Student: The target is a DUF4783 domain-containing protein from Cytophagia: MKTYLKYTVLVLTLFLSLSAFAQKKEDDNVIIVKVEESLKASSSKELIKYLHSKVEIKLDGERKEYSSNQAEIMLKQFFQQYPSTGFEFNHDGTSTAGGIIYAIGTYASSSGNHRVVIRAKKFSNVFKVYRLEFTKER

The starting nanobody is: ELQLVESGGGLVQAGGSLTVSCAASGRTSSIDVMGWSRQAPGKERELVAVISSTGRTRYADTVKGRFTISRDNAKNTLYLQMNSLKPEDTAMYYCAAVLGHSTTLDYWGQGTQVTVSG

The two are predicted to dock like this:
């Protein structure tokens, strides 16, 4: 009797410890840092690694869905026209519905600045940007 | 495989300072982003700070201006300098890492306790 109770308490204590560590939240991801580095470097090649295979992109126009190959071509042309002189996200958060990460920042370039908005969520256990918007600032 | 071991936790007075460290060993060549999360009793885990392999950092608003993350890539060691500590900073502090092009902190240490009194 006491031996079984001793093992039961030990097992329960171990489960409590494991459950505290096993909590996963959207803040366990680092997609914002990875996208920030890609934008700072004006690297379409790096940026597309963090885009979903069908990503909505707005480049100073209407938002449309693009394949990864189309996205790389468009982003490469944009970065060639607007080489970065600096980038950081100024605001970021998670939607109330959960699972959607958003961030907003200013993409600085000697050819003109753009406001950048991204949205990301988990696809098959990996966070990917599914929406990316550049809006020219005056 | 990749192992992360935290150290440097302890008891400190409010307004004081403390540095926690994390040593990475094993499969360290693929480490990209490293970071610190914390969990206080009865609260959800909070990502405190992250640093990329090129040195770019981000901080939670609750610690900006008070905490500094840094890393030594040659030693595979991550640091968190915590200044102006408040009782609210009391938590278990966990080291975490991202390998390669993953976007999730999948590798975690066992944590080091930081307790801020007063």

How does it sit?

Tutor: All structures and binding outcomes here are computational predictions, not experimental measurements. Numbering is sequential along each chain, not by an antibody scheme.

The nanobody lies against a helical, highly charged surface. Its CDR2 meets target Val33, Glu36, Glu37 and Asp92, while CDR3 covers target Val30 and reaches Lys49 and Tyr50. CDR1 and CDR3 both engage target Lys34, and the framework touches the target between Phe21 and Asp28. Each variant is compared with the parent sequence, the best design so far.

Student: In CDR3, His101 rests against target Lys49 and hydrogen-bonds to it. What does His101Asp do?

Tutor: It ranks far better and becomes the parent sequence. Asp101 forms a salt bridge with target Lys49, which probably outweighs repulsion from nearby target Glu46. The pose also shifts: binder Ser37, Arg45 and Leu47 engage target Glu26, while some earlier contacts with target Asp27, Asp28 and Val30 are lost.

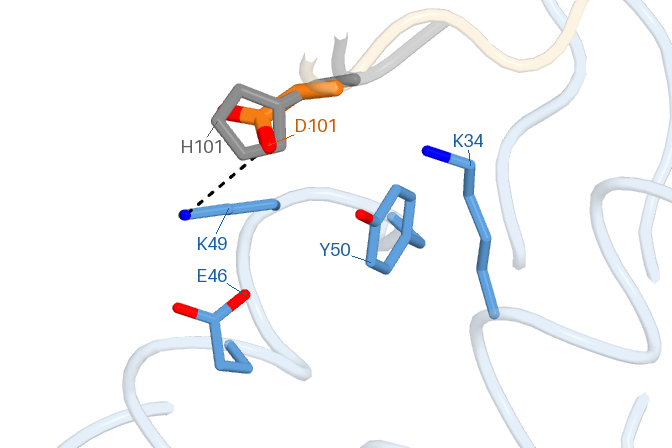
His101Asp, with the old side chain gray, the new one orange, and target Lys34, Glu46, Lys49 and Tyr50 blue. Dashes in these pictures mark polar contacts in a single prediction; the text counts only contacts that most of the models share.

Student: Asp32 in CDR1 forms a salt bridge with target Lys34. What about Asp32Trp?

Tutor: It ranks far worse, and the nanobody cannot be placed reliably. Tryptophan removes the charge pairing and may be too bulky here.

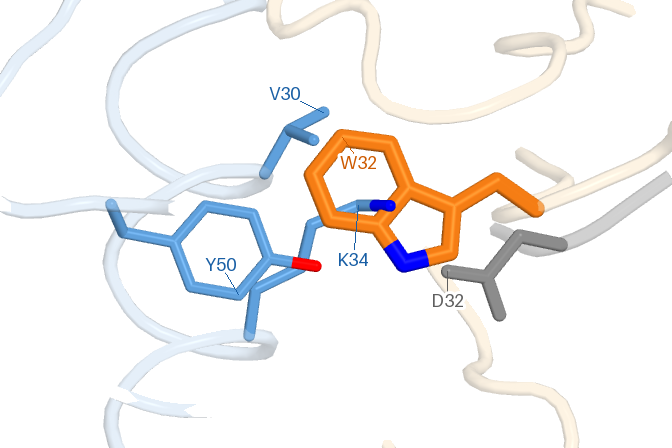
Asp32Trp laid onto the parent pose, near target Val30, Lys34 and Tyr50.

Student: Arg58 in CDR2 touches target Asn29, Ile32 and Val33 and pairs with Asp92. Leu105 in CDR3 lies against target Glu26 and Val30, its backbone bonding to Asp27. How does Arg58Tyr with Leu105Asn fare?

Tutor: The calculation strongly disfavors it and gives no dependable pose. Losing either the salt bridge or leucine's nonpolar surface could be responsible.

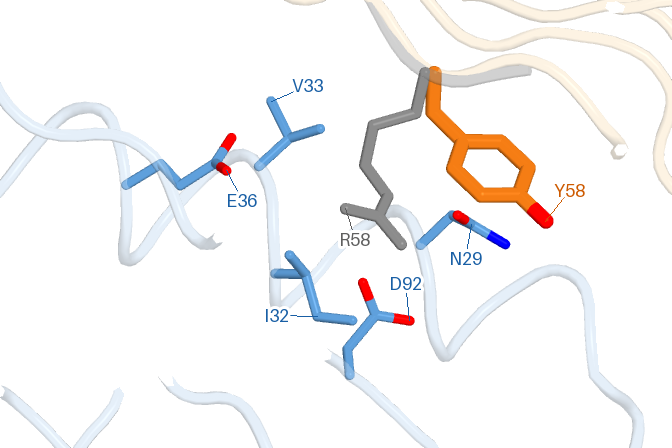
Arg58Tyr laid onto the parent pose, near target Asn29, Ile32, Val33 and Asp92.

Student: Gly100 and Ser102 in CDR3 hydrogen-bond to target Lys34 through their backbones. What of Gly100Ala with Ser102His?

Tutor: Predicted affinity falls sharply, and the binding geometry is uncertain. Larger side chains may distort the loop that presents those backbone groups, though neither substitution is isolated.

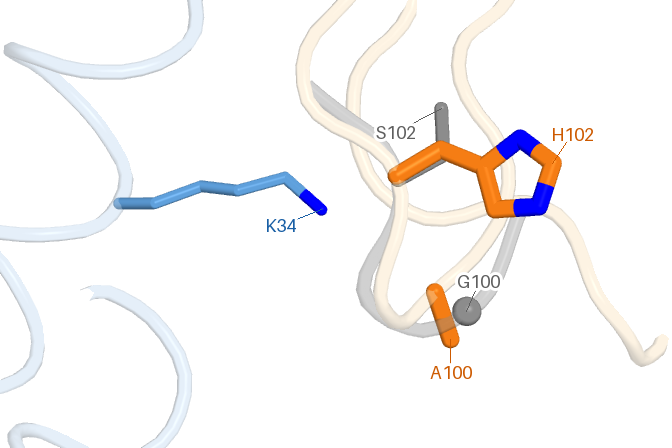
Gly100Ala and Ser102His beside target Lys34.

Student: In CDR2, Thr54 hydrogen-bonds to target Glu37. Arg56 pairs with target Glu36 and touches Val33, Glu37 and Glu88. What happens with Thr54Asp plus Arg56Ile?

Tutor: This variant ranks far worse, without a trustworthy pose. Adding a negative charge while removing a positive one plausibly suits this acidic patch poorly.

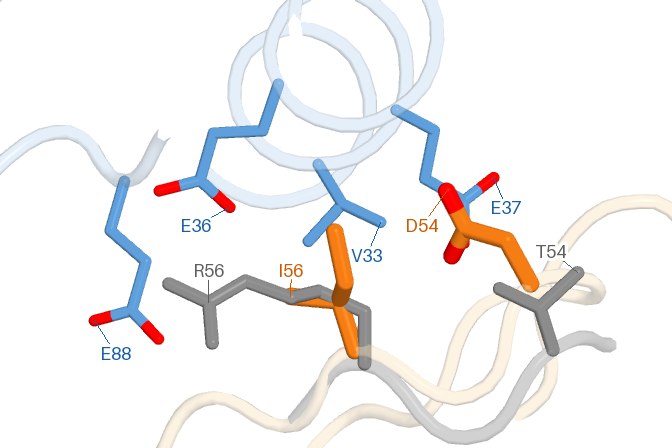
Thr54Asp and Arg56Ile laid onto the parent pose, near target Val33, Glu36, Glu37 and Glu88.

Student: Ser52 in CDR2 also hydrogen-bonds to target Glu37. Suppose Ser52Trp comes with Arg58His, replacing the partner of target Asp92?

Tutor: It is strongly disfavored, and no reliable arrangement emerges. Tryptophan may crowd the helix, and histidine may fall short of target Asp92, but their effects cannot be separated.

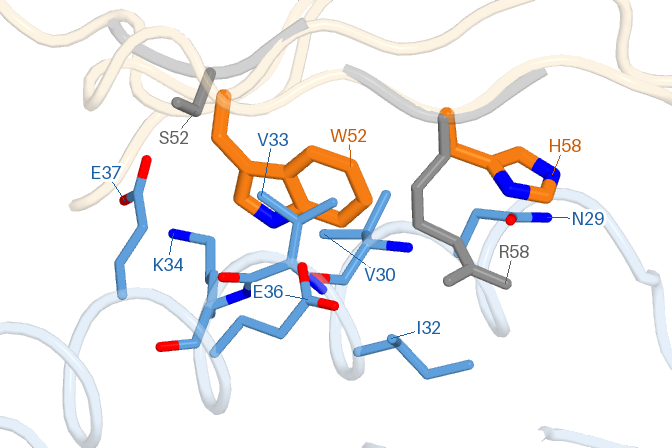
Ser52Trp and Arg58His laid onto the parent pose, near target Asn29, Val33 and Glu37.

Student: And Arg56Ile alone, at the position paired with target Glu36?

Tutor: It is predicted to bind more tightly and is carried forward. Ile56 lies against target Val33, Glu36 and Glu37, and binder Thr54 now nestles against that Glu37 too. Glutamates have nonpolar stems, and a compact hydrophobic fit against these and the valine seems worth more than the salt bridge. This also points to Thr54Asp as the liability in the earlier pair.

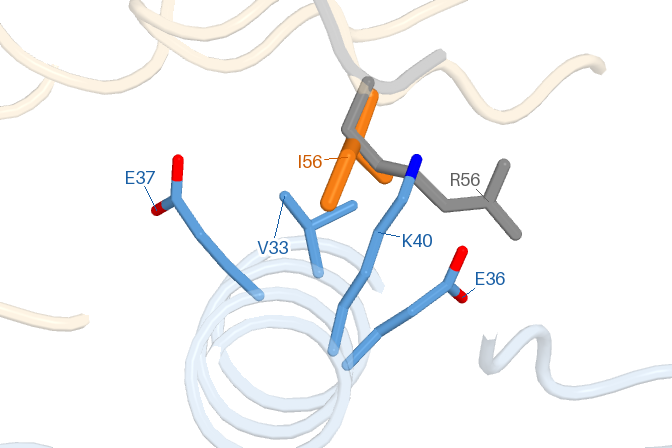
Arg56Ile, with the old binder laid onto the new pose, near target Val33, Glu36, Glu37 and Lys40.

Student: What about Gly100Met, where the glycine backbone bonds to target Lys34?

Tutor: Predicted affinity falls. Met100 only grazes that lysine and the backbone bond is gone, although binder Asp32 gains packing against it. Glycine probably permits a loop shape that other residues resist.

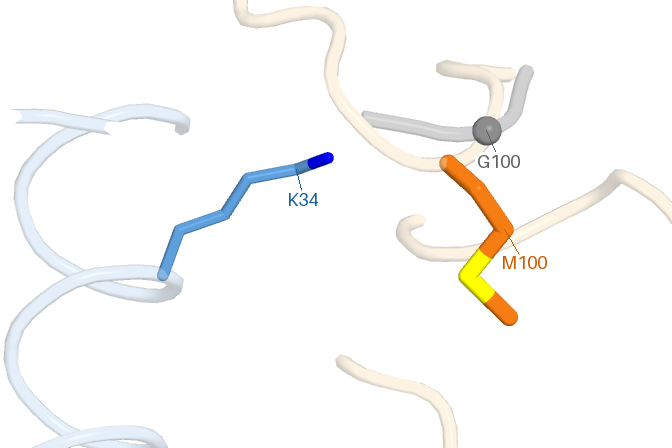
Gly100Met beside target Lys34.

Student: Asp32 pairs with target Lys34 but sits near Glu37, and Thr104 in CDR3 touches target Asp27. How do Asp32Ser and Thr104Ser do together?

Tutor: The calculation favors them, and both enter the parent sequence. Ser32 hydrogen-bonds to target Lys34 without placing a negative charge near Glu37, and Ser104 hydrogen-bonds to target Lys24 and Asp27. Binder Val33 loses packing against target Val30 and Lys34. Reduced repulsion, the new bonds or both could explain the gain.

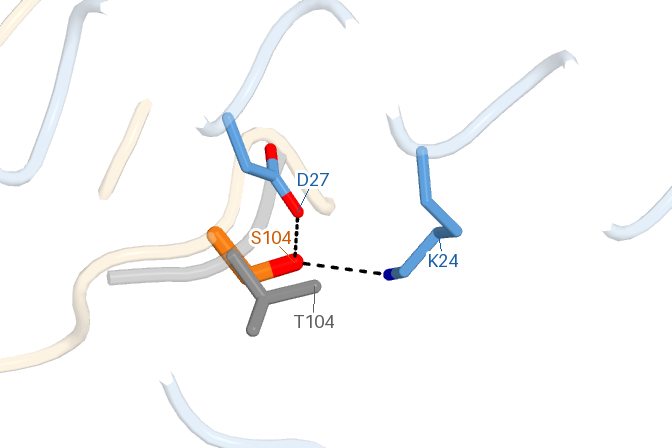
Thr104Ser beside target Lys24 and Asp27.

Student: Ser30 in CDR1 makes no lasting target contact, while Ile56 covers target Val33, Glu36 and Glu37. What follows from Ser30Gly with Ile56Arg?

Tutor: The pair ranks far worse. Gly30 makes no lasting contact either, and Arg56 touches target Val33 and pairs with Glu88. Despite some gains elsewhere, binder Thr54 loses its packing against target Glu37, and binder Ser102 its bond to target Lys34. Losing isoleucine's fit is a plausible cause, though glycine could also loosen CDR1.

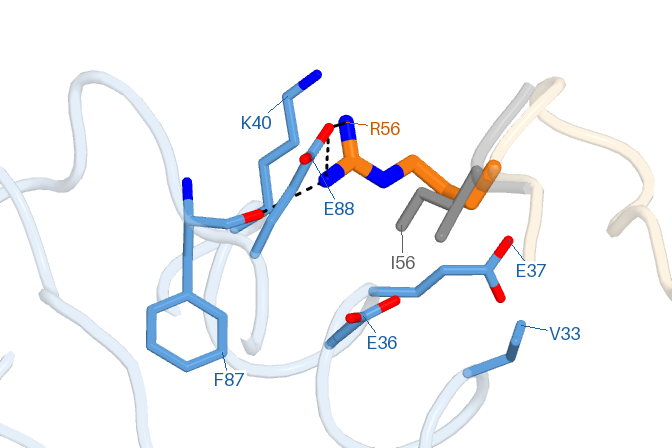
Ile56Arg among target Val33, Glu36, Glu37 and Glu88.

Student: Binder Val33 in CDR1 only brushes target Val30, Val33 and Lys34, and binder Ser52 bonds to target Glu37. What about Val33Ser with Ser52Thr?

Tutor: It is predicted to bind much more weakly. Ser33 just reaches target Lys34, while Thr52 keeps the bond and adds contact with target Val33. The pose shifts, bringing binder Val50 onto the target valines but breaking framework contacts with target Glu26. That trade may be costly, though neither substitution can be singled out.

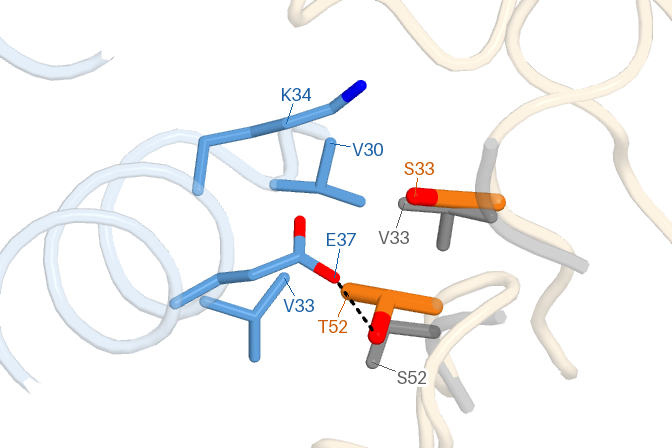
Val33Ser and Ser52Thr near target Val30, Val33, Lys34 and Glu37.

Student: Arg58 hydrogen-bonds to target Asn29, lies along Ile32 and Val33, and pairs with Asp92. What does Arg58Thr do by itself?

Tutor: Predicted affinity drops steeply. Thr58 scarcely reaches the helix, the salt bridge disappears and the pose moves, costing hydrogen bonds to target Glu26 and Asp27. Arginine apparently supplies both the length and the charge this site calls for.

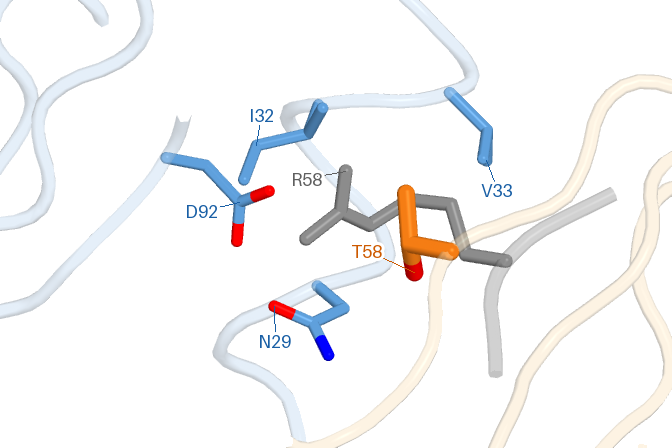
Arg58Thr near target Asn29, Ile32, Val33 and Asp92.

Student: What if Ile56Arg comes alone, replacing the isoleucine against target Val33, Glu36 and Glu37?

Tutor: It ranks far worse. Arg56 pairs with target Glu36 and touches Glu88, but binder Thr54 again loses its packing against target Glu37. A large drop therefore needs no help from Ser30Gly, and close fit appears to matter more here than complementary charge.

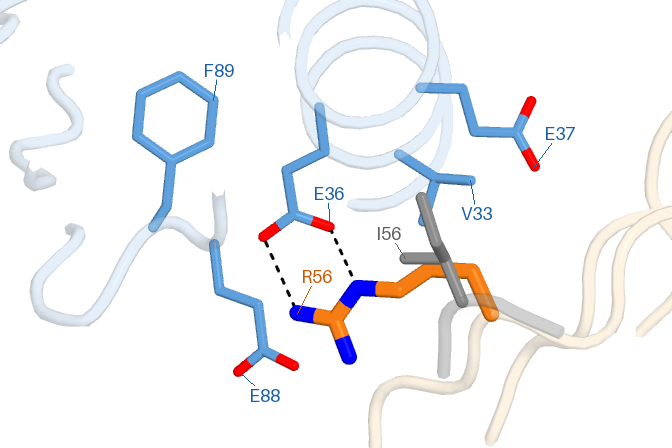
Ile56Arg near target Val33, Glu36, Glu37, Glu88 and Phe89.

Student: How about Arg58Ser, at the position spanning target Asn29, Ile32, Val33 and Asp92?

Tutor: The calculation disfavors it. Ser58 still touches and hydrogen-bonds to target Asn29 but loses the rest, and binder Ser104 loses its bond to target Asp27. The retained hydrogen bond may be why serine costs less than threonine.

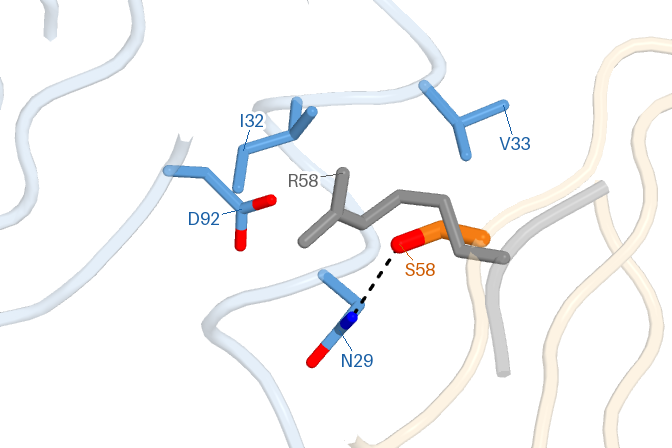
Arg58Ser beside target Asn29, Ile32, Val33 and Asp92.

Student: Leu105 rests on target Glu26 and Val30, with a backbone bond to Asp27. What does Leu105His bring?

Tutor: Predicted binding is much weaker. His105 makes only glancing contact with those residues, the pose shifts, and even the salt bridge from binder Arg58 to target Asp92 is lost. Leucine's nonpolar side chain probably helps seat the whole interface in a way a flat, polar ring cannot.

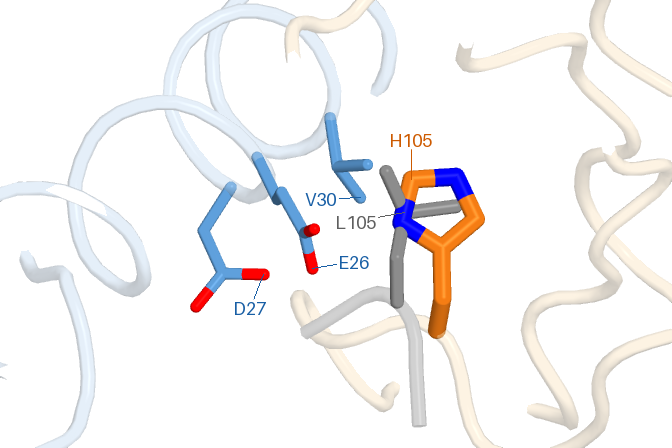
Leu105His near target Glu26, Asp27 and Val30.

Student: Ile56Phe keeps a hydrophobic residue facing target Val33, Glu36 and Glu37. How does it rank?

Tutor: It ranks worse. Phe56 touches target Glu36, Glu37 and Lys40, but no longer Val33. Shape seems to count as well as hydrophobicity, with branched isoleucine fitting better than the ring.

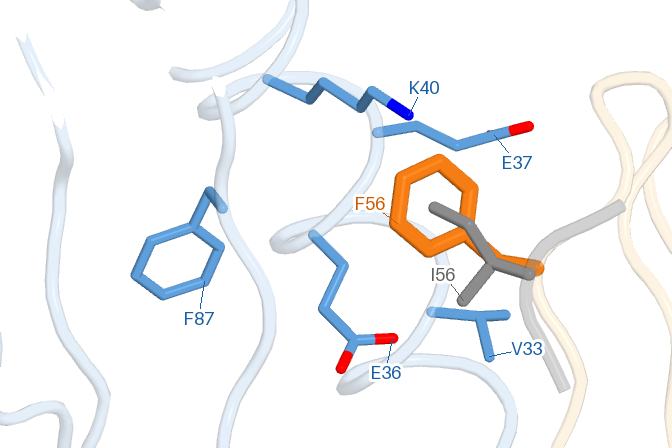
Ile56Phe among target Val33, Glu36, Glu37 and Lys40.

Student: And Ser52Asn, where serine hydrogen-bonds to target Glu37?

Tutor: Predicted affinity falls. Asn52 keeps that bond and touches target Val33, but binder Thr54 loses its hold on target Glu37, and binder Ser104 its bond to target Asp27. The longer side chain may displace its neighbor, at a cost that new packing elsewhere does not repay.

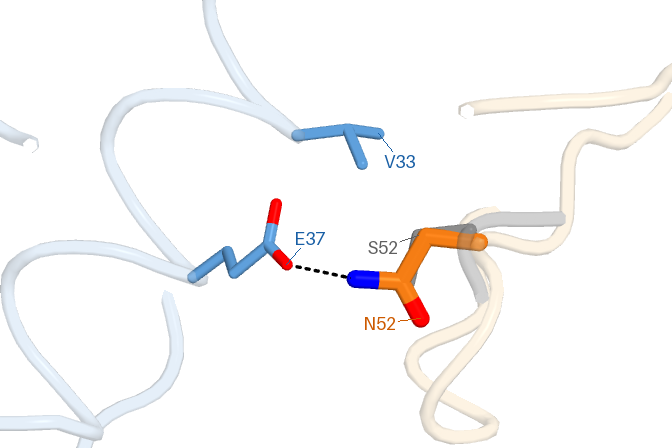
Ser52Asn beside target Val33 and Glu37.

Student: Thr54 both touches and hydrogen-bonds to target Glu37. What happens with Thr54Gly?

Tutor: It ranks about the same, so the parent sequence stays. Gly54 bonds to target Glu37 through its backbone, which may make up for the missing side chain.

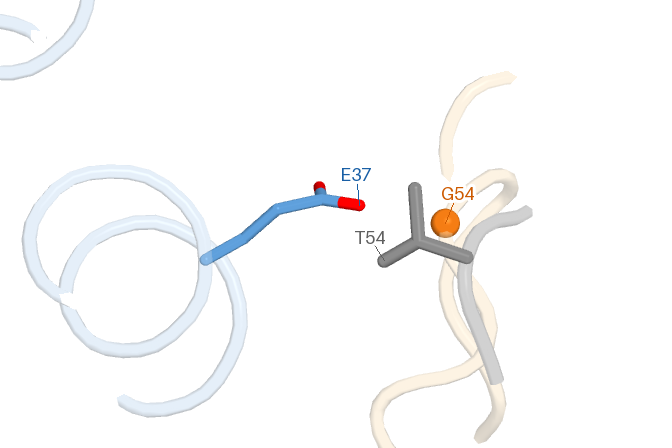
Thr54Gly beside target Glu37.

Student: Which design ranks best overall?

Tutor: The one carrying Asp32Ser, Arg56Ile, His101Asp and Thr104Ser. It ranks far better than the start, and its interface is predicted with confidence: ELQLVESGGGLVQAGGSLTVSCAASGRTSSISVMGWSRQAPGKERELVAVISSTGITRYADTVKGRFTISRDNAKNTLYLQMNSLKPEDTAMYYCAAVLGDSTSLDYWGQGTQVTVSG

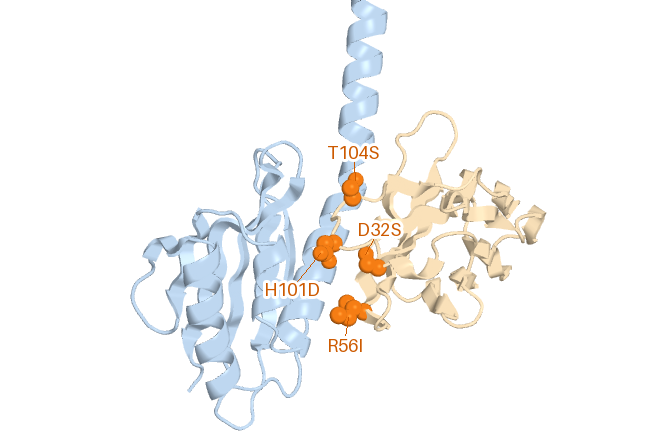
The whole final complex, with the target pale blue, the binder pale orange, and side chains that differ from the start as orange spheres.

Student: So what does this target want from a binder?

Tutor: In CDR2, the predictions favor a branched hydrophobic residue at 56, against target Val33 and the neighboring glutamates, and arginine at 58, reaching target Asp92. Facing target Glu37, they favor small, neutral hydrogen-bond donors: serine at 52, and threonine or glycine at 54.

In CDR3, they favor aspartate at 101 for target Lys49, glycine at 100 for backbone bonding to target Lys34, and leucine at 105 against target Glu26 and Val30. Serines at binder positions 32 and 104 are favored as a pair, and the best-ranked poses keep framework Ser37, Arg45 and Leu47 on target Glu26.

The predictions argue against tryptophan at 32, larger residues at 52 or 100, a negative charge at 54, arginine or phenylalanine at 56, shorter residues at 58 and polar ones at 105. Charged as this surface is, a salt bridge appears to help only where the side chain also fits.